# A minibinder against a bacterial ABC transporter domain

The binder covers a surface of helices and loops on a bacterial ABC transporter domain-containing protein, where leucine, isoleucine, methionine and tyrosine side chains lie among lysines and exposed backbone. Plausible as they may look, all structures and binding effects here are computed, not measured.

Target sequence: MNNTILEIKNLSKKSGSSYRVKNLSMSIPKSCVYGFLGPNGAGKTTTLKMILGLIKKDAGEIKMFGEDVSAKNLLSLLHKTGSLIENPGGYPHLSGLENMQIIAKLKGVNESEIEKALKTVRLYEQKDKKLGAYSLGMKQRLGIAMALLGDPKFLILDEPSNGLDPAGIMEIRNLITSLPKERDITVLISSHLLNEIEQMADYVGIIHKGQMLYQGKLSELESTGENLEQIFLELTGERESL

Starting binder: DEIEEIIKKALKEAREILKKESPEAALEYYWEVIEEIDDPDDPNRGFKIQLFVSGFARLYEEYLKQ

Co-folded model of the target and the binder:
């Protein structure tokens, strides 16, 4: 059996005559947190959207769950994948529970899955509170709970800590780092915040100007005396900046 | 609940395409819907996408099991 949940070879997306993502390759092991690190505008969200079939790729190959992604199987593979791309949403006048019930119907999952997901993200005790009264951090965790419905083995989160206060960041960090160990879930997160990747990820990939510049296991990088900040600055340094 | 009704209508059309045409045609329709709802000026675009992808993926899974 393949020990990777996602394999990408030479993925590209153009915008006019220039590339938004250029010949990107990526490999994500099962049951880990993979941190996809890069500045805003580097191609992170575009890459995540191509994986999720929200943007058509122009070139390259994607393998998910050991299967080559094609028109015939993309959506069935996405059925086994949870995602939160862009801002979390929902109906502000409905409770957290009521919002979960809407997505659960669409996914074809029962009410017991809702309770499990809400407990996993530590929102069960606030399930009857209106979404409009949720903090941004609570809205983010609710969006992750929606993504967890159906017990996916692959979870894709775009900037999950962005805009949160320190307490919210700690909640998200603790949640994300627990999922591989406690649920056997692989988590791909994107971030422009190096510190968040250092605190959460087992593996890191660095994207800059649409290209993957580095991939590695964070523990091995640290054992060699190098640190992620130095590698990031070397690869994306001032010569590459405006 | 206008967002849910929009998504339900799109999913109903997707089901008909899967039954009467092909998975390739259904995927083209999927792209059309995504392009419409992934509007940068819509604060609810993430929620609309989450609902639509979740529903369409389930429809497709059911189709494959026939």
């Amino acid at each position: 059996m393949n020990n990777t949940i996602l394999e990408i070879k030479n993925l590209s997306k153009k915008s006019g005559s220039s590339y938004r993502v250029k010949n990107l390759s990526m490999s994500i092991p099962k049951s880990c947190v993979y941190g996809f690190l890069g500045p805003n505008g580097a191609g992170k969200t575009t890459t995540l959207k191509m994986i999720l079939g929200l943007i058509k790729k122009d070139a390259g190959e994607i393998k998910m769950f050991g299967e080559d992604v094609s028109a015939k199987n993309l959506l069935s593979l996405l059925h086994k994948t949870g995602s939160l791309i862009e801002n979390p949403g929902g109906y502000p006048h409905l409770s957290g529970l009521e919002n979960m019930q809407i997505i659960a119907k669409l996914k074809g999952v029962n009410e017991s899955e809702i309770e499990k997901a809400l407990k996993t993200v530590r929102l069960y005790e606030q399930k009857d509170k209106k979404l409009g009264a949720y903090s941004l951090g609570m809205k983010q965790r609710l969006g992750i709970a929606m993504a967890l419905l159906g017990d996916p083995k692959f979870l894709i989160l775009d900037e999950p800590s962005n805009g949160l206060d320190p307490a919210g960041i700690m909640e998200i960090r603790n949640l994300i780092t627990s999922l591989p160990k406690e649920r056997d879930i692989t988590v791909l997160i994107s971030s422009h915040l190096l510190n968040e990747i250092e605190q959460m990820a087992d593996y890191v990939g660095i994207i800059h100007k649409g290209q993957m510049l580095y991939q590695g296991k964070l523990s091995e990088l640290e054992s060699t005396g190098e640190n992620l900040e130095q590698i990031f600055l070397e690869l994306t340094g001032e010569r590459e900046s405006l | 609940d206008e967002i849910e009704e929009i998504i339900k209508k799109a999913l109903k059309e997707a089901r008909e395409i899967l039954k009467k045409e092909s998975p390739e045609a259904a995927l083209e329709y999927y792209w059309e819907v995504i392009e419409e709802i992934d509007d940068p000026d819509d604060p609810n675009r993430g929620f609309k996408i989450q609902l639509f992808v979740s529903g369409f993926a389930r429809l497709y899974e059911e189709y494959l099991k026939q």

Each trial changes the incumbent, the best binder so far, and is judged against it. Changes carry forward only where stated.

## Helix 3 and its surroundings

Trial 1 puts tyrosine in place of Asn44, valine in place of Arg45, phenylalanine in place of Gln50 and methionine in place of Ser54, and is predicted to bind much more weakly. Helix 3 loses Arg45's salt bridge to target Glu86 and Gln50's hydrogen bond to the target's Ser83 backbone. New nonpolar contacts apparently cannot compensate.

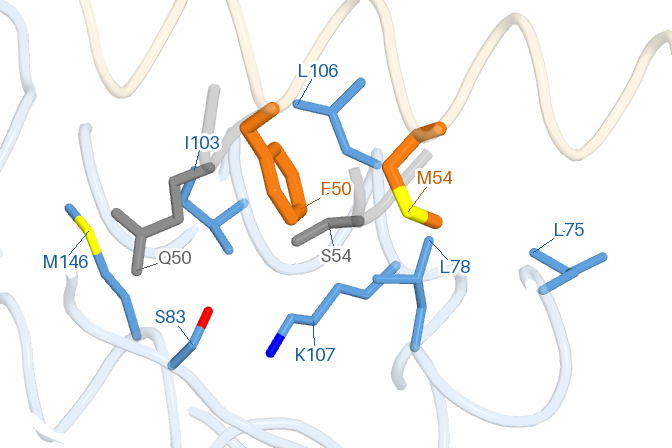
Phenylalanine in place of Gln50 and methionine in place of Ser54, old side chains gray and new orange, with target Ser83, Ile103 and Lys107 in blue. Here and below, any dashes link polar atoms that lie close in one sampled model; the description keeps to bonds found in a majority of the models.

Trial 2, with aspartate in place of Ser54 and glutamine in place of Arg58, gives a poorer predicted binder. Position 54 loses target Ile103, a nonpolar neighbour that probably suits a carboxylate badly. Position 58 trades its hydrogen bond to the target's Lys105 backbone for one to target His79.

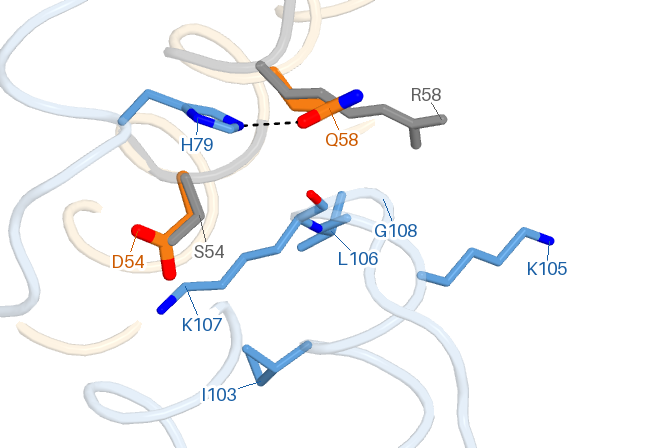
Glutamine in place of Arg58 and aspartate in place of Ser54, with target His79, Ile103 and Lys105.

In trial 3, arginine in place of Ile3, threonine in place of Tyr30, leucine in place of Gln50 and isoleucine in place of Gly55 make a far poorer predicted binder. Arg3 and Ile55 engage target Ile102 and Leu106 respectively, but Thr30 loses target Gly53 and Leu75, and leucine cannot reproduce Gln50's hydrogen bond. Blame cannot be assigned to one change.

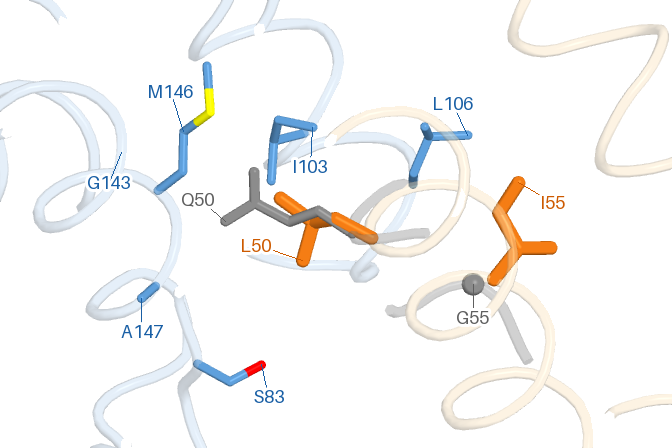
Leucine in place of Gln50 and isoleucine in place of Gly55, with target Ser83, Leu106 and Met146.

Trial 4 sets arginine in place of Asp1, phenylalanine in place of both Leu11 and Leu51, and valine in place of Asn44; the design is predicted to bind more weakly. Both rings meet target Leu106, but position 51 loses target Ile103. Ile3's contact and Glu4's backbone hydrogen bond with target Tyr91 also disappear, perhaps outweighing Arg1's new bond to target His93.

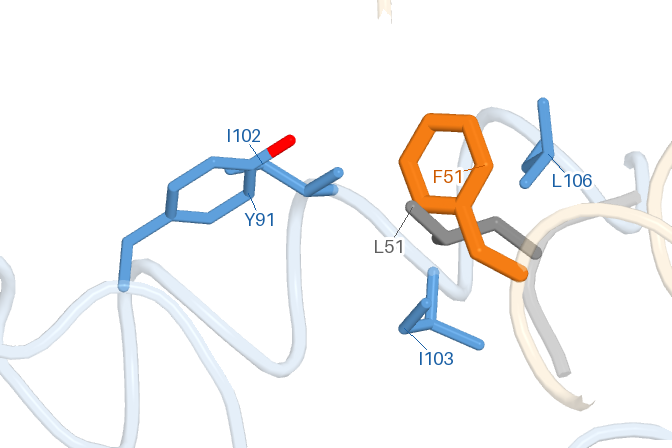
Phenylalanine in place of Leu51, with target Tyr91, Ile103 and Leu106.

## The target loop around Gly90

Trial 5 has isoleucine in place of Leu11, asparagine in place of Phe47, threonine in place of Ala57 and tryptophan in place of Tyr60, and is a poorer predicted binder. Phe47 spans target Gly89, Gly90, Tyr91 and Met146. Asparagine keeps only the glycines, and its added backbone hydrogen bond may be poor payment for the ring's nonpolar surface.

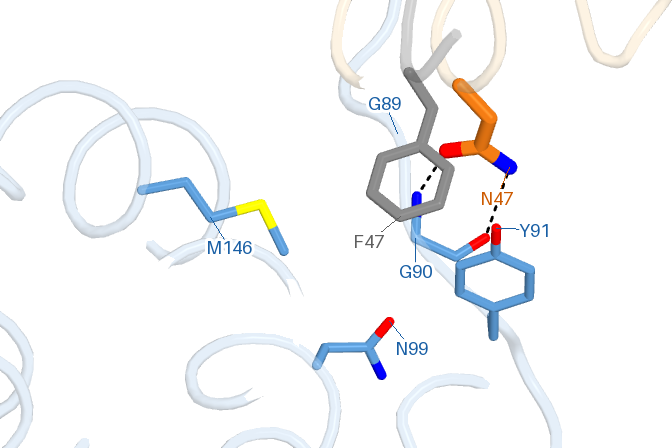
Asparagine in place of Phe47, with target Gly89, Gly90, Tyr91 and Met146.

With leucine in place of Asp1, alanine in place of Glu24, phenylalanine in place of Leu27 and serine in place of Phe47, trial 6 is predicted to bind far more weakly. The binder cannot be placed reliably, so its new contacts are unknown. Losing the Phe47 ring is one possible cause.

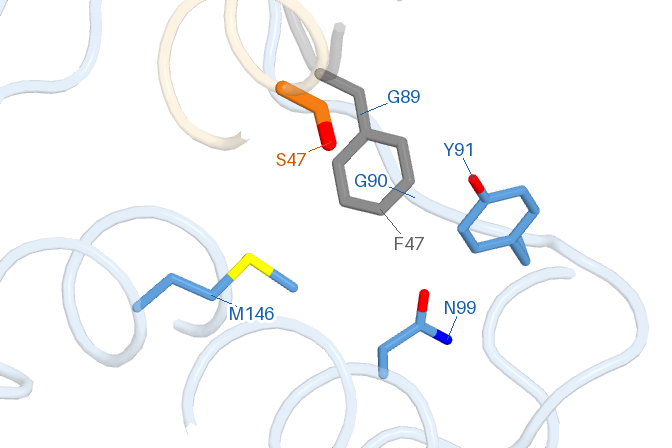
Serine in place of Phe47, with target Gly90, Tyr91 and Met146.

## The patch around target His79

Trial 7 puts leucine in place of Ala57 and isoleucine in place of Arg58, yielding a poorer predicted binder. These helix 3 residues now meet target Leu75 and Leu106, giving up target His79 and the hydrogen bond to the target's Lys105 backbone. Trial 2 also loses that bond, suggesting it matters.

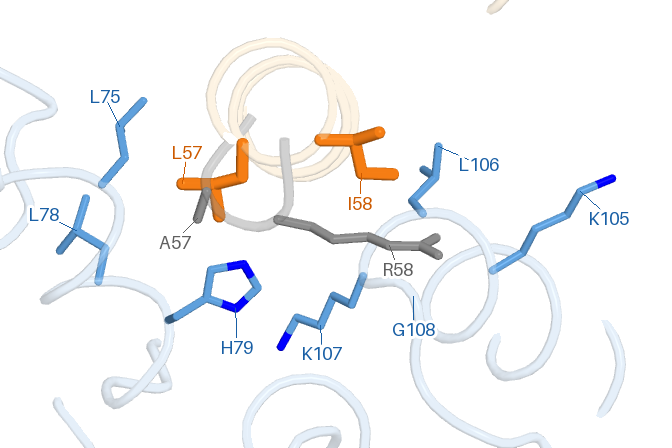
Isoleucine in place of Arg58 and leucine in place of Ala57, with target Leu75, His79, Lys105 and Leu106.

Phenylalanine in place of Glu61, in trial 8, leaves predicted binding about the same. Either side chain rests against target His79 from late in helix 3, and the ring finds no new partner.

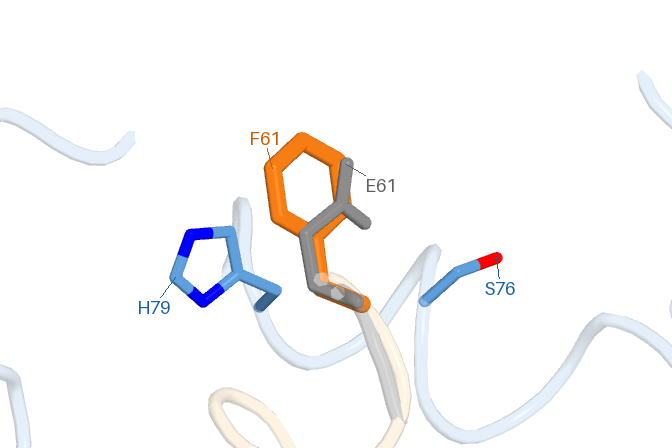
Phenylalanine in place of Glu61, with target Ser76 and His79.

## The start of helix 3

Trial 9 places asparagine in place of Gly46 and is predicted to bind more tightly. Glycine only grazes the target loop from Ile85 to Asn87, whereas the amide hydrogen-bonds to target Glu86. That bond probably explains the gain, which comes despite lost salt bridges to target Lys49 and Lys56. This design becomes the incumbent.

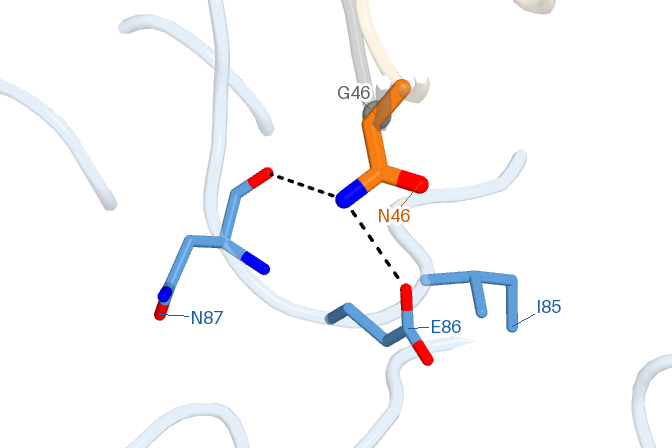
Asparagine in place of Gly46, with target Ile85, Glu86 and Asn87.

## Helices 2 and 3 across the target face

Trial 10, with tyrosine in place of Trp31 and methionine in place of Gln50, is a better predicted binder. On helix 2, tryptophan covers target Gly53 through Lys56, while tyrosine keeps only the lysine. Met50 retains target Ile103 and Met146, which plausibly prefer its flexible nonpolar chain to an amide, and Phe47 gains both. The two changes carry forward, their contributions unseparated.

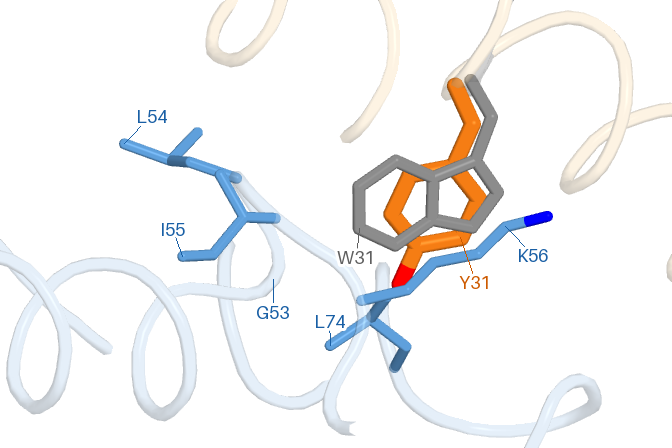
Tyrosine in place of Trp31, with target Gly53, Leu54, Ile55 and Lys56.

Trial 11 combines methionine in place of Leu27, arginine in place of Tyr30, leucine in place of Asn44 and phenylalanine in place of Glu61, and is predicted to bind more tightly. Position 27 moves from target Ala71 to target Leu75, while Arg30 preserves a hydrogen bond to the target's Gly53 backbone. Leu44 exchanges a hydrogen bond for packing against target Gly90 and Tyr91, and Phe61 covers target Leu75, Ser76 and His79. Broader nonpolar contact may be responsible, although Phe61 alone is neutral in trial 8. All four changes enter the incumbent.

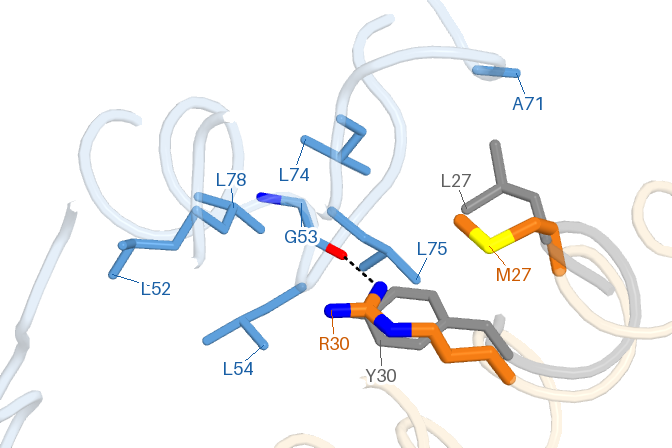
Arginine in place of Tyr30 and methionine in place of Leu27, with target Gly53, Ala71 and Leu75.

Lysine in place of Ala25 makes essentially no difference to predicted binding in trial 12. Neither residue has a lasting target contact from this helix 2 position.

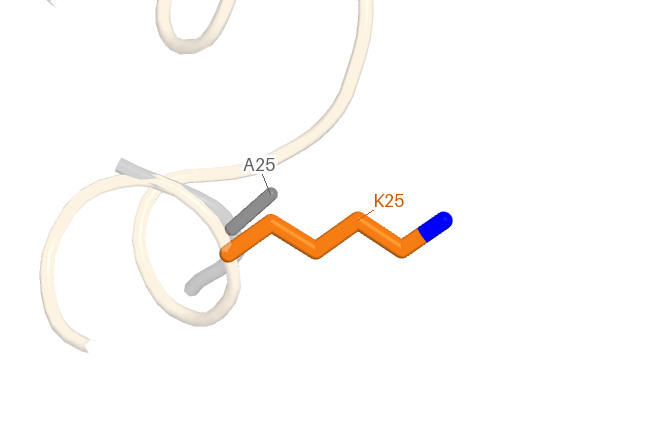
Lysine in place of Ala25, with no target residue near enough to draw.

Trial 13 puts isoleucine in place of Leu51 and leucine in place of Ser54, and predicted binding stays about level. Contact with target Ile103 passes from position 51 to position 54, so gain and loss may cancel.

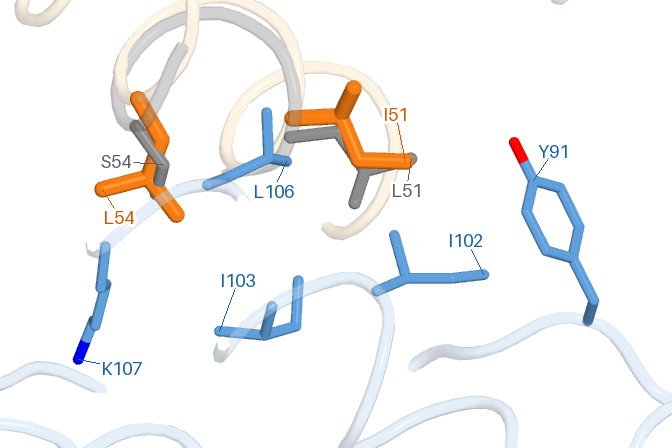
Isoleucine in place of Leu51 and leucine in place of Ser54, with target Tyr91, Ile103 and Leu106.

In trial 14, leucine in place of Arg30, tryptophan in place of Tyr31 and alanine in place of both Asn46 and Gly55 produce a much poorer predicted binder. Trp31 takes over Arg30's bond to the target's Gly53 backbone, and Ala55 meets target Leu106. Ala46 cannot keep the hydrogen bond to target Glu86, a likely cost given trial 9.

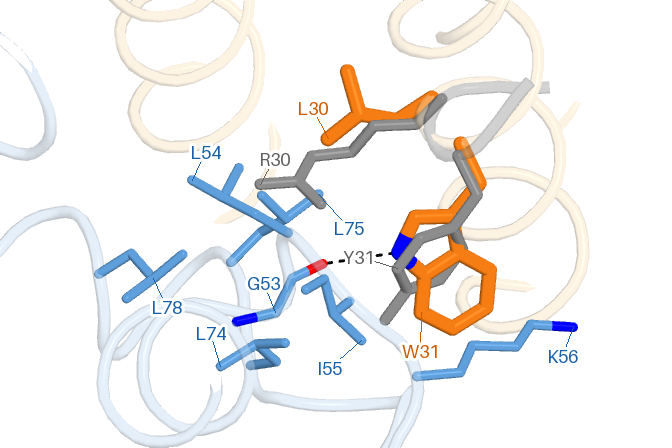
Tryptophan in place of Tyr31 and leucine in place of Arg30, with target Gly53, Lys56 and Leu75.

Trial 15, with aspartate in place of Glu28, is predicted to bind about as tightly as the incumbent. The shorter acid still forms the salt bridge from helix 2 to target Lys56, so charge seems to matter more than length.

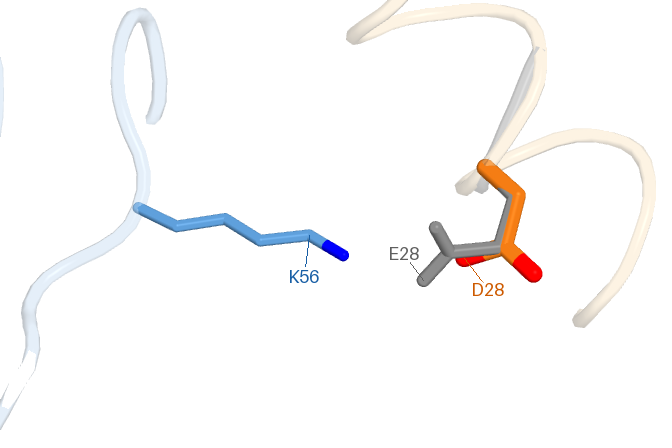
Aspartate in place of Glu28, with target Lys56.

## The binder's N-terminal loop and position 57

Trial 16 has leucine in place of Glu4 and arginine in place of Ala57, and is predicted to bind more weakly. Where alanine only brushes target Leu75, arginine hydrogen-bonds to target His79 and the target's Lys107 backbone. However, position 4 loses its backbone bond to target Tyr91, and neighbouring Glu2 and Ile3 lose packing contacts.

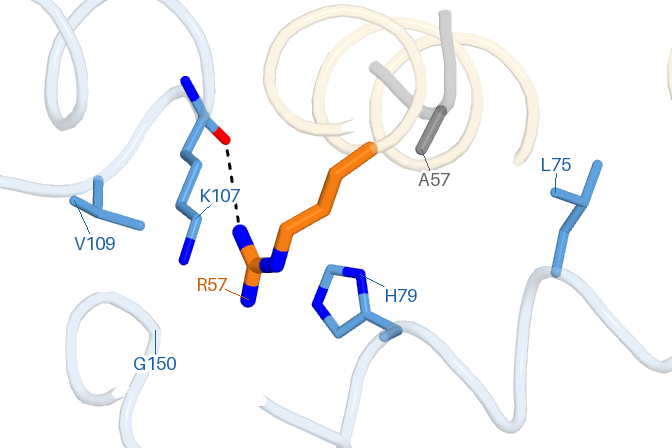
Arginine in place of Ala57, with target Leu75, His79 and Lys107.

Trial 17 pairs leucine in place of Ser54 with arginine in place of Ala57, giving a comparable predicted binder. Leu54 adds target Ile103 and Arg57 bonds to the target's Leu78 backbone, but Asp38 loses target Lys49 and Met50 loses target Met146. Since Arg57 is tolerated here, Leu4 is the likelier liability in trial 16.

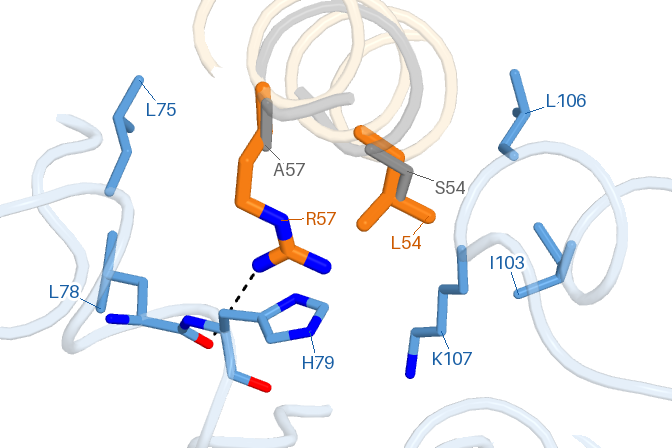
Leucine in place of Ser54 and arginine in place of Ala57, with target Leu78, His79 and Ile103.

## The whole interface

The best design is that of trial 11, which includes the changes from trials 9 and 10. It is predicted to bind far more tightly than the starting binder, with a confidently modelled interface.

Final binder: DEIEEIIKKALKEAREILKKESPEAAMEYRYEVIEEIDDPDDPLRNFKIMLFVSGFARLYFEYLKQ

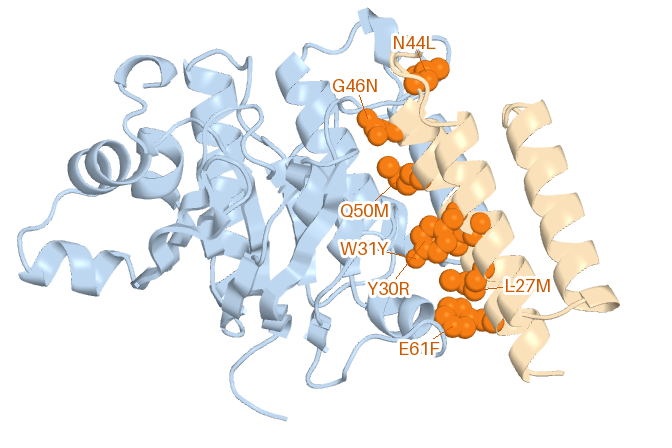
The final complex, target pale blue and binder pale orange, with side chains that differ from the start as orange spheres.

The predictions favor a nonpolar centre on helix 3, with aromatic Phe47, flexible Met50 and aliphatic Leu51 covering the target's Tyr91, Ile103, Leu106 and Met146. Leu44 extends this cover over target Gly90, while Met27, Phe56, Tyr60 and Phe61 gather around target Leu75.

Around that centre, they favor polar groups with specific partners. Asn46, bonded to target Glu86, is the only improvement isolated by a single change. The best design also pairs Arg45 with that glutamate, an acid at position 28 with target Lys56, Arg30 and Arg58 with target backbone, and Glu4's backbone with target Tyr91.

The predictions disfavor small polar residues at binder position 47, aspartate at 54, and replacing Glu4, Arg45, Asn46 or Arg58, though each warning rests on combined changes. Added bulk appears not to pay when established hydrogen bonds and nonpolar contacts are lost with it.